Biochemist: This site on an HK97 gp10 family phage protein from Fusobacterium sets a strand bearing opposite charges beside helices that mix greasy and polar side chains. How does a minibinder satisfy both surfaces?

Target: MTILDICKEIDYLANHRVEIGILAIDRDKKGKENKATILQYAIWNEFGTKYIPARPFMRNALDNNKEAISKLIKNAVADVAKGSIKGKEALMRIGEDIRGKVILSIATAGQWAVANAKSTLRIKTKDGQVNNTKPLLDNRFLIKSIRYQIVDKNGSNIYLSEFKDV

Starting binder: QNFLDLDPDDPPPRGPLLIDVEIQPSASSLGTASFTRTLTLRGSDDDDDDDEVVVVFQDPETVPLPAN

The two are predicted to dock like this:
């Protein structure tokens, strides 16, 4: 890779971003047994509601992996700067790594979300009934829905990861 | 405390729930390239411009440039 080519790939990094999580294109998906959309389940779990304590799986993934993510980004940028990989490949590595960490955070929520696991979920229906059930977290539905994309400065999709099959 | 006071009976959120990773170059010095990396968590609720935004970390980084 020439020096001019390396400069173009560094510019690629500056003009694109990676988005990891529940993409806008996926937001209205429902599982077979789920009444809520994937975005509703994700928001309810991440931030909580008046009735559901927060289970912040994305914050947990980031907080517990700060150094590992920082090192991965630095190494990926360094590989672009030395001409070993293209900017798009660097962003794909970052996206896949953070996606995996988010998925692991969801899969292990029983270990780090102990305070939330002790909570009894009470959801009022529109009929005023109170469902006193354990939280209905479909971790597999949430895990399957985590993906990433690379977007340009205008927010236009350049690359969209495939859904992970479990 | 929840960042959003969401009611399960409210309409579904319209925006995505995303971690954004941005890499912004800064002034280069001899033999290095400087970048700022920013990771943010954002989620959308019913508010138009008040997504929950949590900046997880935003730090300058340097990487070596190839020796010419």

Structural biologist: We can compare each mutant with the incumbent, the best design so far. All structures and binding effects here are computed, with no experimental test behind them. Substitutions are always in the binder, and the residues they touch are the target's.

Biochemist: Take lysine in place of Arg14, proline in place of Leu18, glutamate in place of Asp20 and phenylalanine in place of Leu41. The originals' partners include target Arg27, Leu23, Arg17 and Met58, respectively. Would binding stay the same?

Structural biologist: No, it is predicted to decrease. No reliable pose emerges, so contacts cannot explain it, though proline may disrupt the binder's first strand.

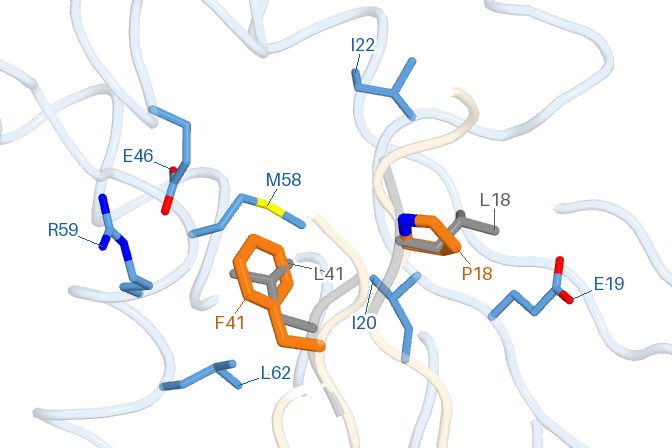
Phenylalanine in place of Leu41 and proline in place of Leu18 near target Glu19 and Met58, with old side chains gray, new ones orange and target residues blue. These views use one predicted model apiece and draw its polar contacts as dashes; the text follows the consensus of the predictions, so the two can differ.

Biochemist: Binder Leu18 lies against target Glu19, Gly21 and Leu23. Before I order aspartate in its place, does that hurt?

Structural biologist: No, it is essentially neutral in the model. Aspartate sits near the like charge of Glu19 without evident cost, suggesting that leucine's contacts matter little.

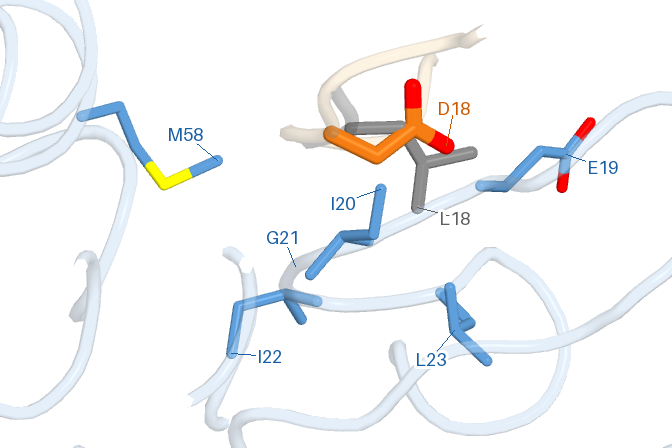
Aspartate in place of Leu18, with target Glu19, Gly21 and Leu23.

Biochemist: Keep, cut or indifferent: phenylalanine in place of Asp20, histidine in place of Arg37, alanine in place of Leu41 and arginine in place of Glu61? Asp20 pairs with target Arg17, Leu41 touches Met58 and Arg59, and the others hydrogen-bond to Ser70.

Structural biologist: Indifferent; predicted binding is flat. The pose shifts: phenylalanine meets target Arg17 and Glu19, histidine reaches Met58 and Arg59, and arginine pairs with Asp63, while alanine loses contact. Gains may offset losses.

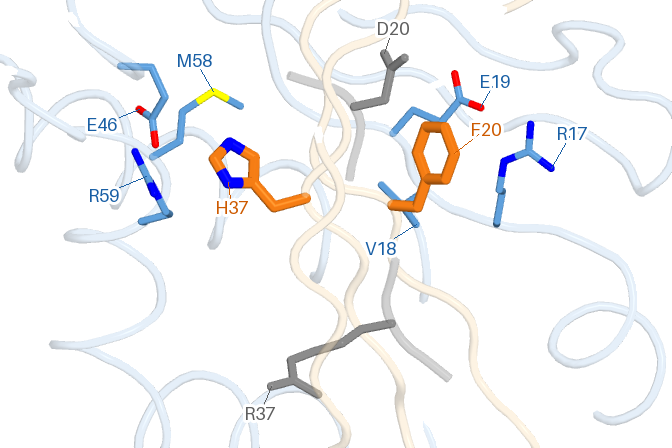
Histidine in place of Arg37 and phenylalanine in place of Asp20 near target Arg17 and Met58, with the old binder overlaid on the new pose.

Biochemist: Any benefit from glutamine in place of Arg37, which touches target Ser70 and Ile73?

Structural biologist: Yes, a large predicted benefit, making this the incumbent. Glutamine keeps both partners and adds hydrogen bonds to the backbone of target Ser70 and Lys74. Its shorter amide may fit this helix better, although new hydrogen bonds at the binder's amino terminus could also contribute.

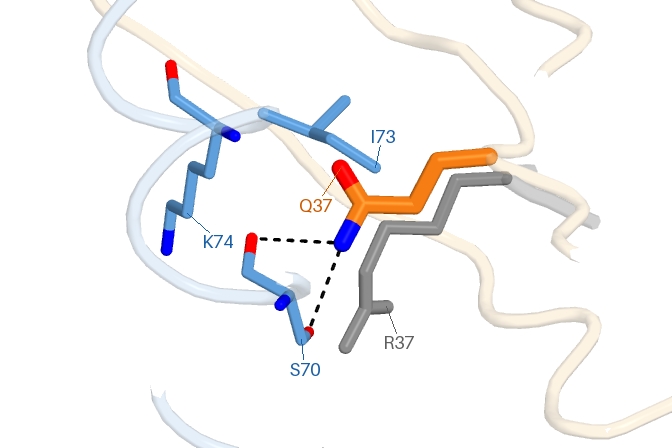
Glutamine in place of Arg37, with target Ser70, Ile73 and Lys74.

Biochemist: Binder Phe57 rests on target Lys66, Ile69, Ser70 and Ile73. With arginine in its place as the only difference, would binding hold?

Structural biologist: No, it is expected to fall. Arginine finds no lasting partner, probably because its charged tip suits this partly greasy patch less than a ring does.

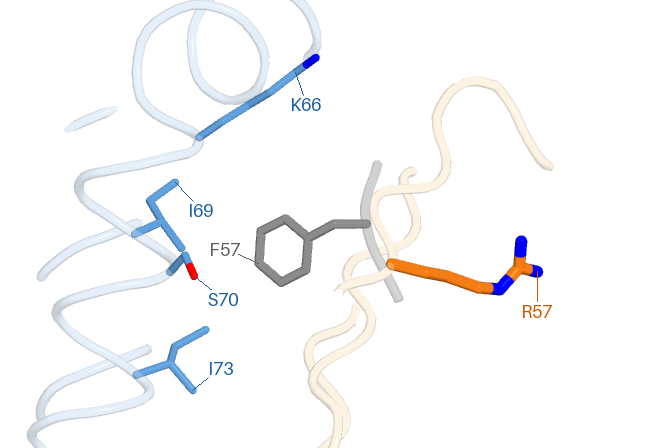
Arginine in place of binder Phe57, with target Lys66, Ile69 and Ile73.

Biochemist: Does it hurt to order leucine in place of Pro8, lysine in place of Gln37, phenylalanine in place of Leu41 and alanine in place of Pro66? Their current partners include target Ile123, Ser70, Met58 and Lys82, respectively.

Structural biologist: No, it is predicted to help, and all four enter the incumbent. Phenylalanine adds target Phe47 to Met58, Arg59 and Leu62. Alanine, which has the amide hydrogen proline lacks, forms a backbone hydrogen bond with Ala81. Lysine retains Ser70 and Ile73, while leucine has no stable contact. Fuller packing and the new bond may explain the gain, but no substitution is isolated.

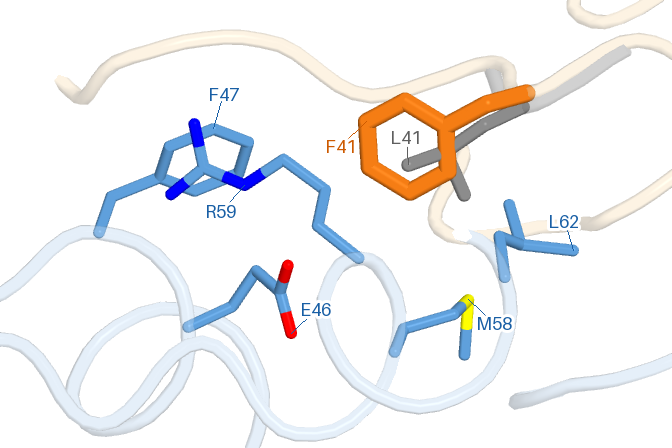
Phenylalanine in place of Leu41, with target Phe47, Met58, Arg59 and Leu62.

Biochemist: On this background, what is your call on arginine in place of binder Phe57, whose ring still covers target Ile69 and Ile73?

Structural biologist: Cut; modelled binding worsens. Arginine again fails to settle, and binder Asp20 loses its salt bridge. The ring may help seat the wider sheet.

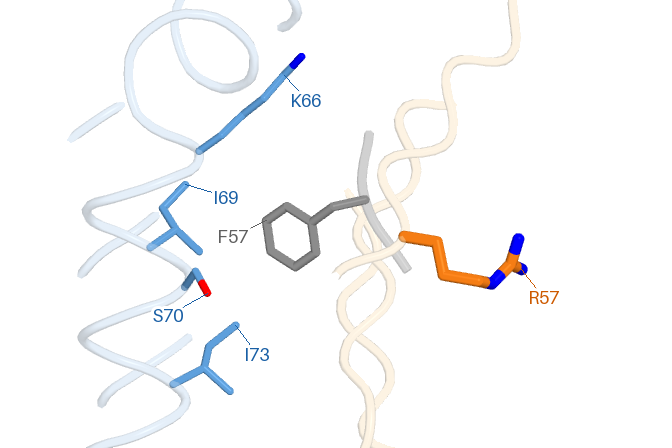
Arginine in place of binder Phe57, with target Ile69, Ser70 and Ile73.

Biochemist: Any gain from valine in place of Phe3, histidine in place of Leu18, lysine in place of Ile19 and leucine in place of binder Phe57? Ile19 nestles among target Ile20, Met58, Leu62 and Ile98; the others touch Ile52, Leu23 and Ile69, respectively.

Structural biologist: None; the set is a large predicted liability. The pose is too uncertain to read. Burying lysine's charge among hydrophobic residues is a plausible cause, but the other substitutions could share the blame.

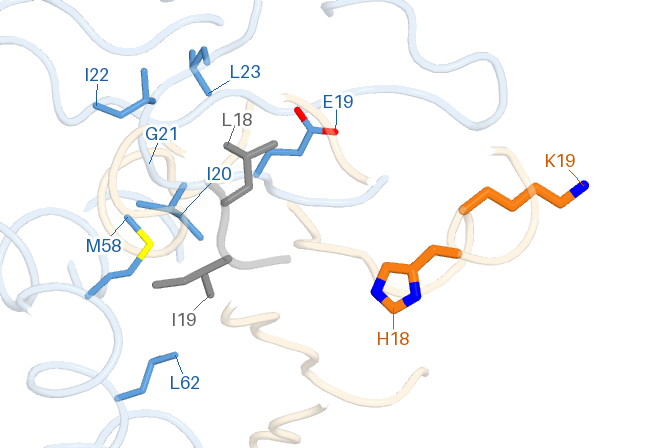
Lysine in place of Ile19 and histidine in place of Leu18, overlaid on the earlier pose near target Ile20, Met58 and Leu62.

Biochemist: Binder Asp20 forms a salt bridge with target Arg17, close to Glu19. Would binding be unchanged with only glutamine in its place?

Structural biologist: No, the prediction drops sharply. Glutamine merely grazes target Arg17, Val18 and Glu19. Losing the charge pair probably matters here, though the earlier mutant with phenylalanine tolerates that loss alongside other substitutions and a shifted pose.

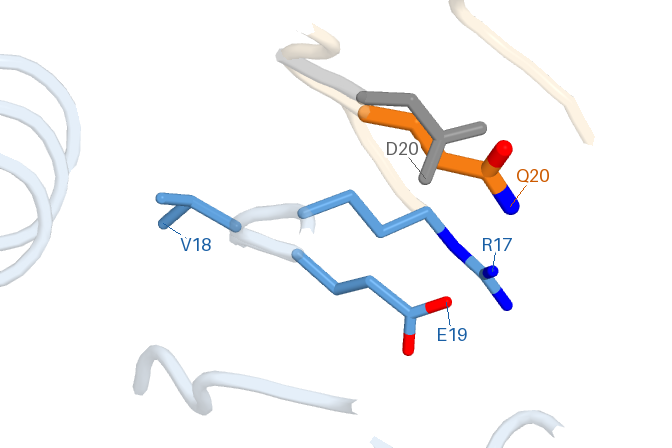
Glutamine in place of Asp20, with target Arg17, Val18 and Glu19.

Biochemist: Binder Asp46 sits in a loop with no regular partner. Is there harm in ordering glutamate in its place?

Structural biologist: No, it is computed to be neutral. Glutamate keeps the charge and likewise stays unengaged, which probably explains it.

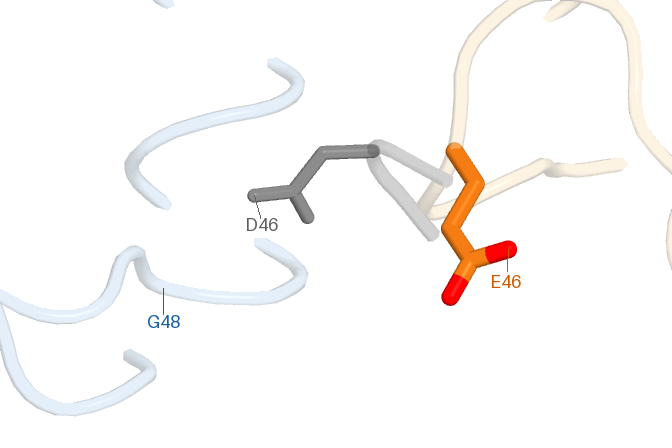
Glutamate in place of Asp46, with target Gly48.

Biochemist: Give me a call on glutamate in place of Leu4, tyrosine in place of Leu17, arginine in place of Glu22 and aspartate in place of Glu61. Leu4 is free, Leu17 touches target Ala42, Glu46 and Met58, Glu22 touches Arg17, and Glu61 pairs with Lys74.

Structural biologist: Indifferent; expected binding is level. Tyrosine adds a hydrogen bond to target Glu46, arginine brings like charge beside Arg17, aspartate preserves the salt bridge, and glutamate stays free. These effects may cancel.

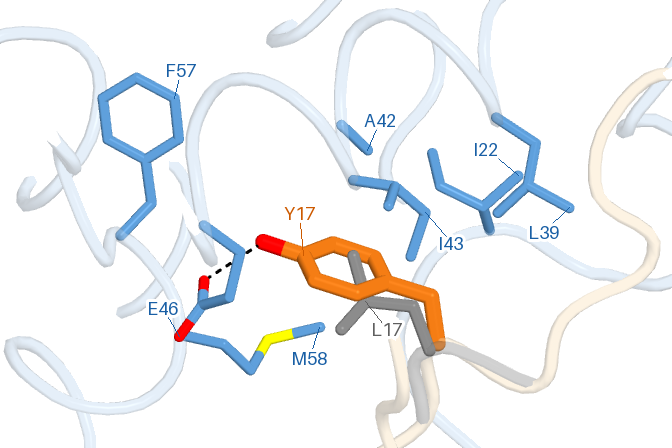
Tyrosine in place of Leu17, with target Ile22, Ile43 and Glu46.

Biochemist: Any benefit from phenylalanine in place of Ile19, histidine in place of Phe35, methionine in place of Phe41 and serine in place of Gly43? Ile19 and Phe41 share target Met58 and Leu62, Phe35 touches Val77, and Gly43 skims Phe47.

Structural biologist: None; predicted binding is far weaker. The new ring reaches target Val102 but loses packing against Ile20, and methionine gives up Phe47 and Leu62. Histidine keeps Val77 and serine meets Phe47. The hydrophobic center probably fits less well, though no single culprit is established.

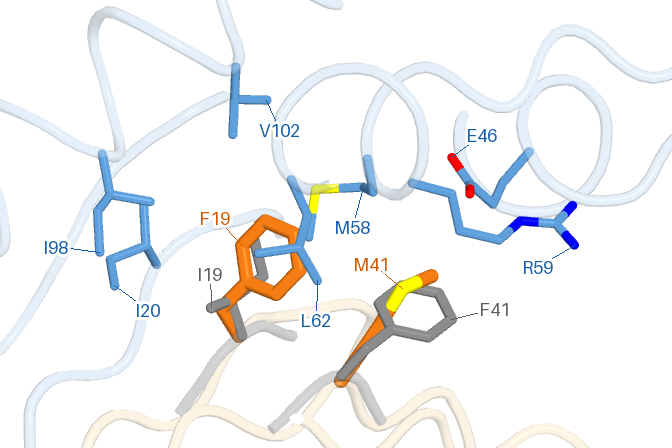
Phenylalanine in place of Ile19 and methionine in place of Phe41, with target Met58, Leu62 and Val102.

Biochemist: Would binding stay level with just lysine in place of binder Phe57, the ring over target Ile69 and Ile73?

Structural biologist: No, it decreases in the model. Like arginine, lysine makes no persistent contact, reinforcing the inference that this patch prefers a hydrophobic partner.

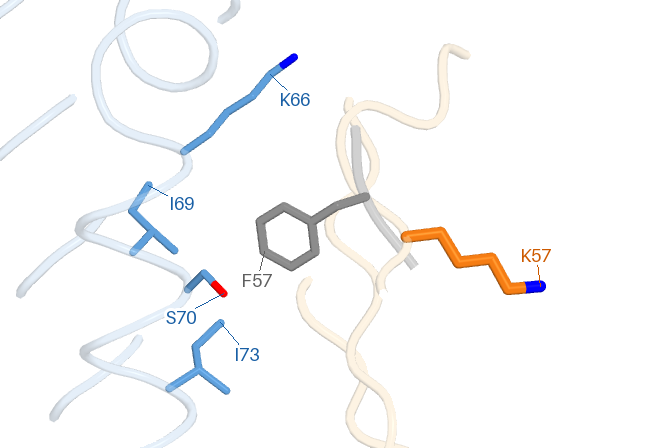
Lysine in place of binder Phe57, with target Lys66, Ile69 and Ile73.

Biochemist: Binder Ala67 only brushes target Ile6. Before serine goes on order in its place, does binding suffer?

Structural biologist: No, the prediction is essentially unchanged. Serine has no settled partner, and there is apparently little to lose at this tail position.

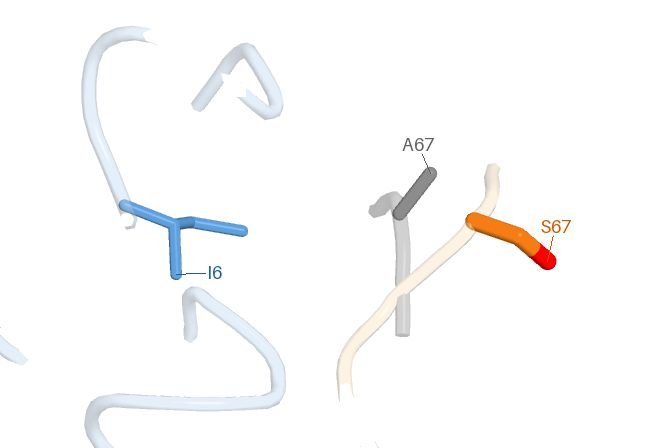
Serine in place of Ala67, with target Ile6.

Biochemist: Keep, cut or indifferent: asparagine in place of Arg14, phenylalanine in place of Ile19, alanine in place of Val63 and lysine in place of Leu65? Arg14 is near target Arg27, Ile19 occupies its pocket, Val63 touches Lys74 and Ala78, and Leu65 touches Ile3 and Ala81.

Structural biologist: Cut; computed binding worsens greatly. The pose moves, alanine and lysine disengage, and asparagine hardly reaches target Arg27. Phenylalanine keeps the pocket contacts and adds Val102. Its bulk, the lost nonpolar contacts, or both may be responsible.

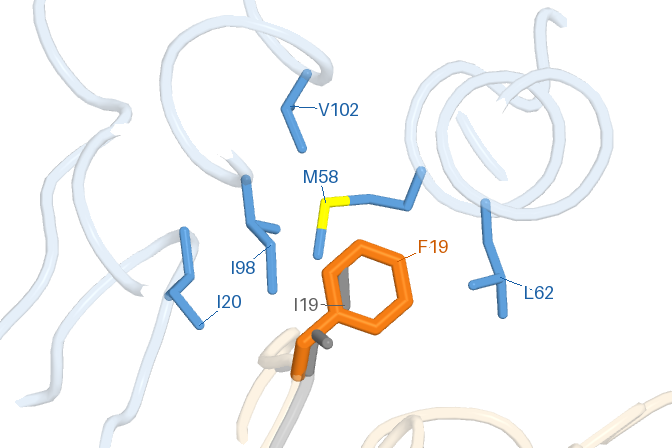
Phenylalanine in place of Ile19, with target Ile20, Ile98 and Val102.

Biochemist: Anything to gain from leucine in place of Phe3, which leans on target Ile52?

Structural biologist: No benefit and no harm are predicted. Leucine just grazes target Asn132, so the original contact seems dispensable.

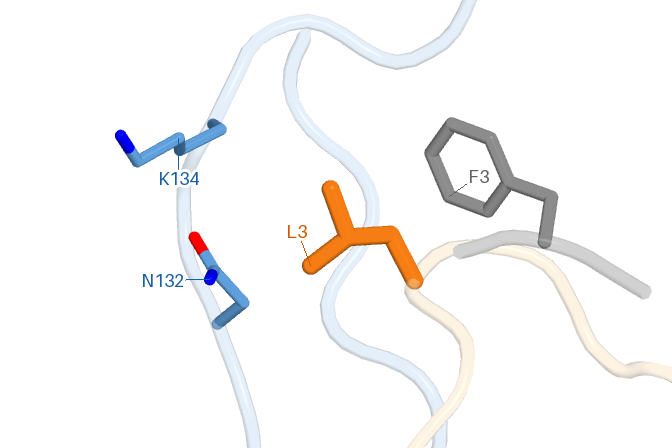
Leucine in place of Phe3 near target Asn132 and Lys134, with the old binder overlaid on the new pose.

Biochemist: Consider leucine in place of Asp5, arginine in place of both Leu18 and Asp20, and glycine in place of Lys37. Asp5 is unengaged, Leu18 and Asp20 face the target strand, and Lys37 holds Ser70 and Ile73. Would binding remain the same?

Structural biologist: No, a steep decrease is predicted. Both arginines touch target Glu19, but binder Arg20, while pairing with it, also faces the positive Arg17. Glycine loses the helix contacts, and leucine finds target Lys124 and Val130. Repulsion and a looser second strand could both contribute.

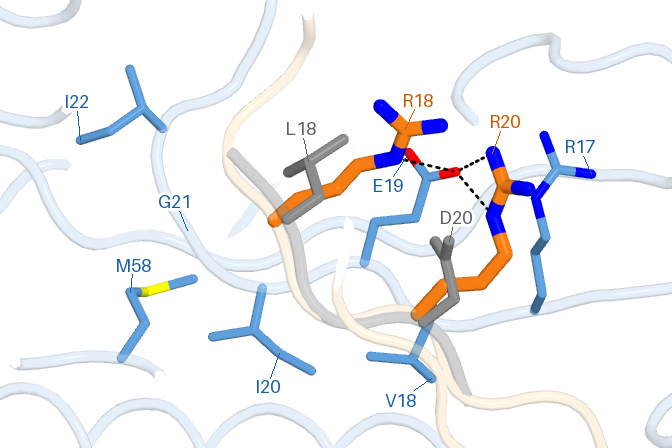
Arginine in place of both Leu18 and Asp20, with target Arg17 and Glu19.

Biochemist: Would it hurt to order alanine in place of Leu4, which has no consistent partner?

Structural biologist: No, it is neutral in the prediction. Alanine is equally unengaged, suggesting that this side chain contributes little.

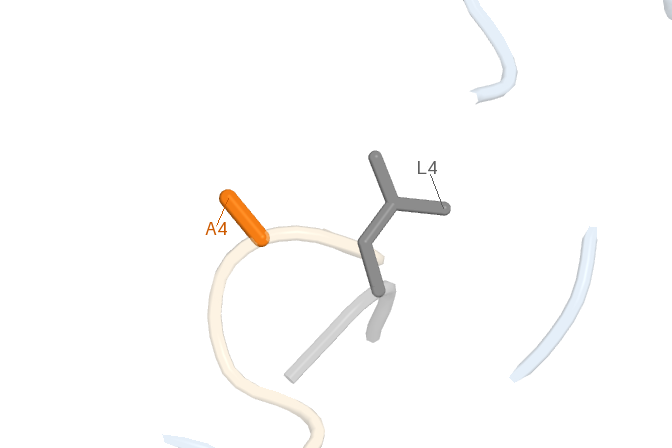
Alanine in place of Leu4, with the old binder overlaid on the new pose and no target residue close enough to draw.

Biochemist: Which design comes out best overall?

Structural biologist: The one with leucine in place of Pro8, lysine in place of Arg37, phenylalanine in place of Leu41 and alanine in place of Pro66. It is predicted to bind far better than the start, with a confidently modelled interface.

Its sequence: QNFLDLDLDDPPPRGPLLIDVEIQPSASSLGTASFTKTLTFRGSDDDDDDDEVVVVFQDPETVPLAAN

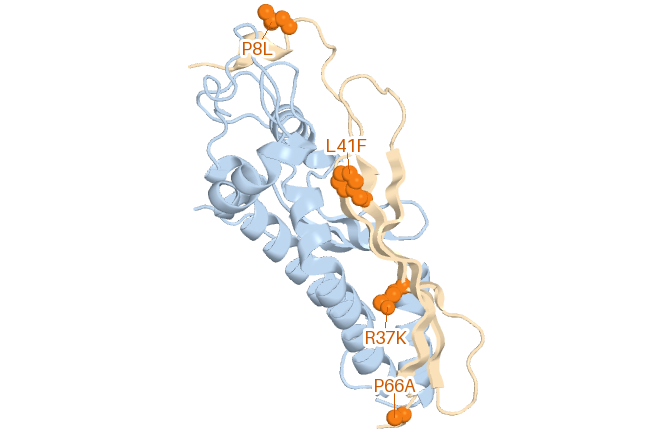
The final complex, with the target pale blue, the binder pale orange and side chains that differ from the start as orange spheres.

Biochemist: So what does this target want from a binder?

Structural biologist: The predictions favor backbone pairing of binder Leu17, Ile19 and Val21 with target Ile22, Ile20 and Val18. Along that stretch, they favor isoleucine at binder position 19 for the hydrophobic pocket and aspartate at 20 opposite target Arg17.

Against the helices, they favor phenylalanine at binder position 57 and a hydrogen-bonding side chain at 37, where glutamine helps on its own and lysine belongs to the best combination. Phenylalanine at 41, nonpolar residues at 63 and 65, and alanine at 66 have support only from grouped substitutions. Binder positions 3, 4, 46 and 67 tolerate the single substitutions tried, and 18 accepts aspartate.

The predictions argue against positive charge at binder position 57 and glutamine at 20. Less certainly, because these come in combinations, they also disfavor lysine or a bulky ring at 19, arginine at 20, proline at 18 and glycine at 37.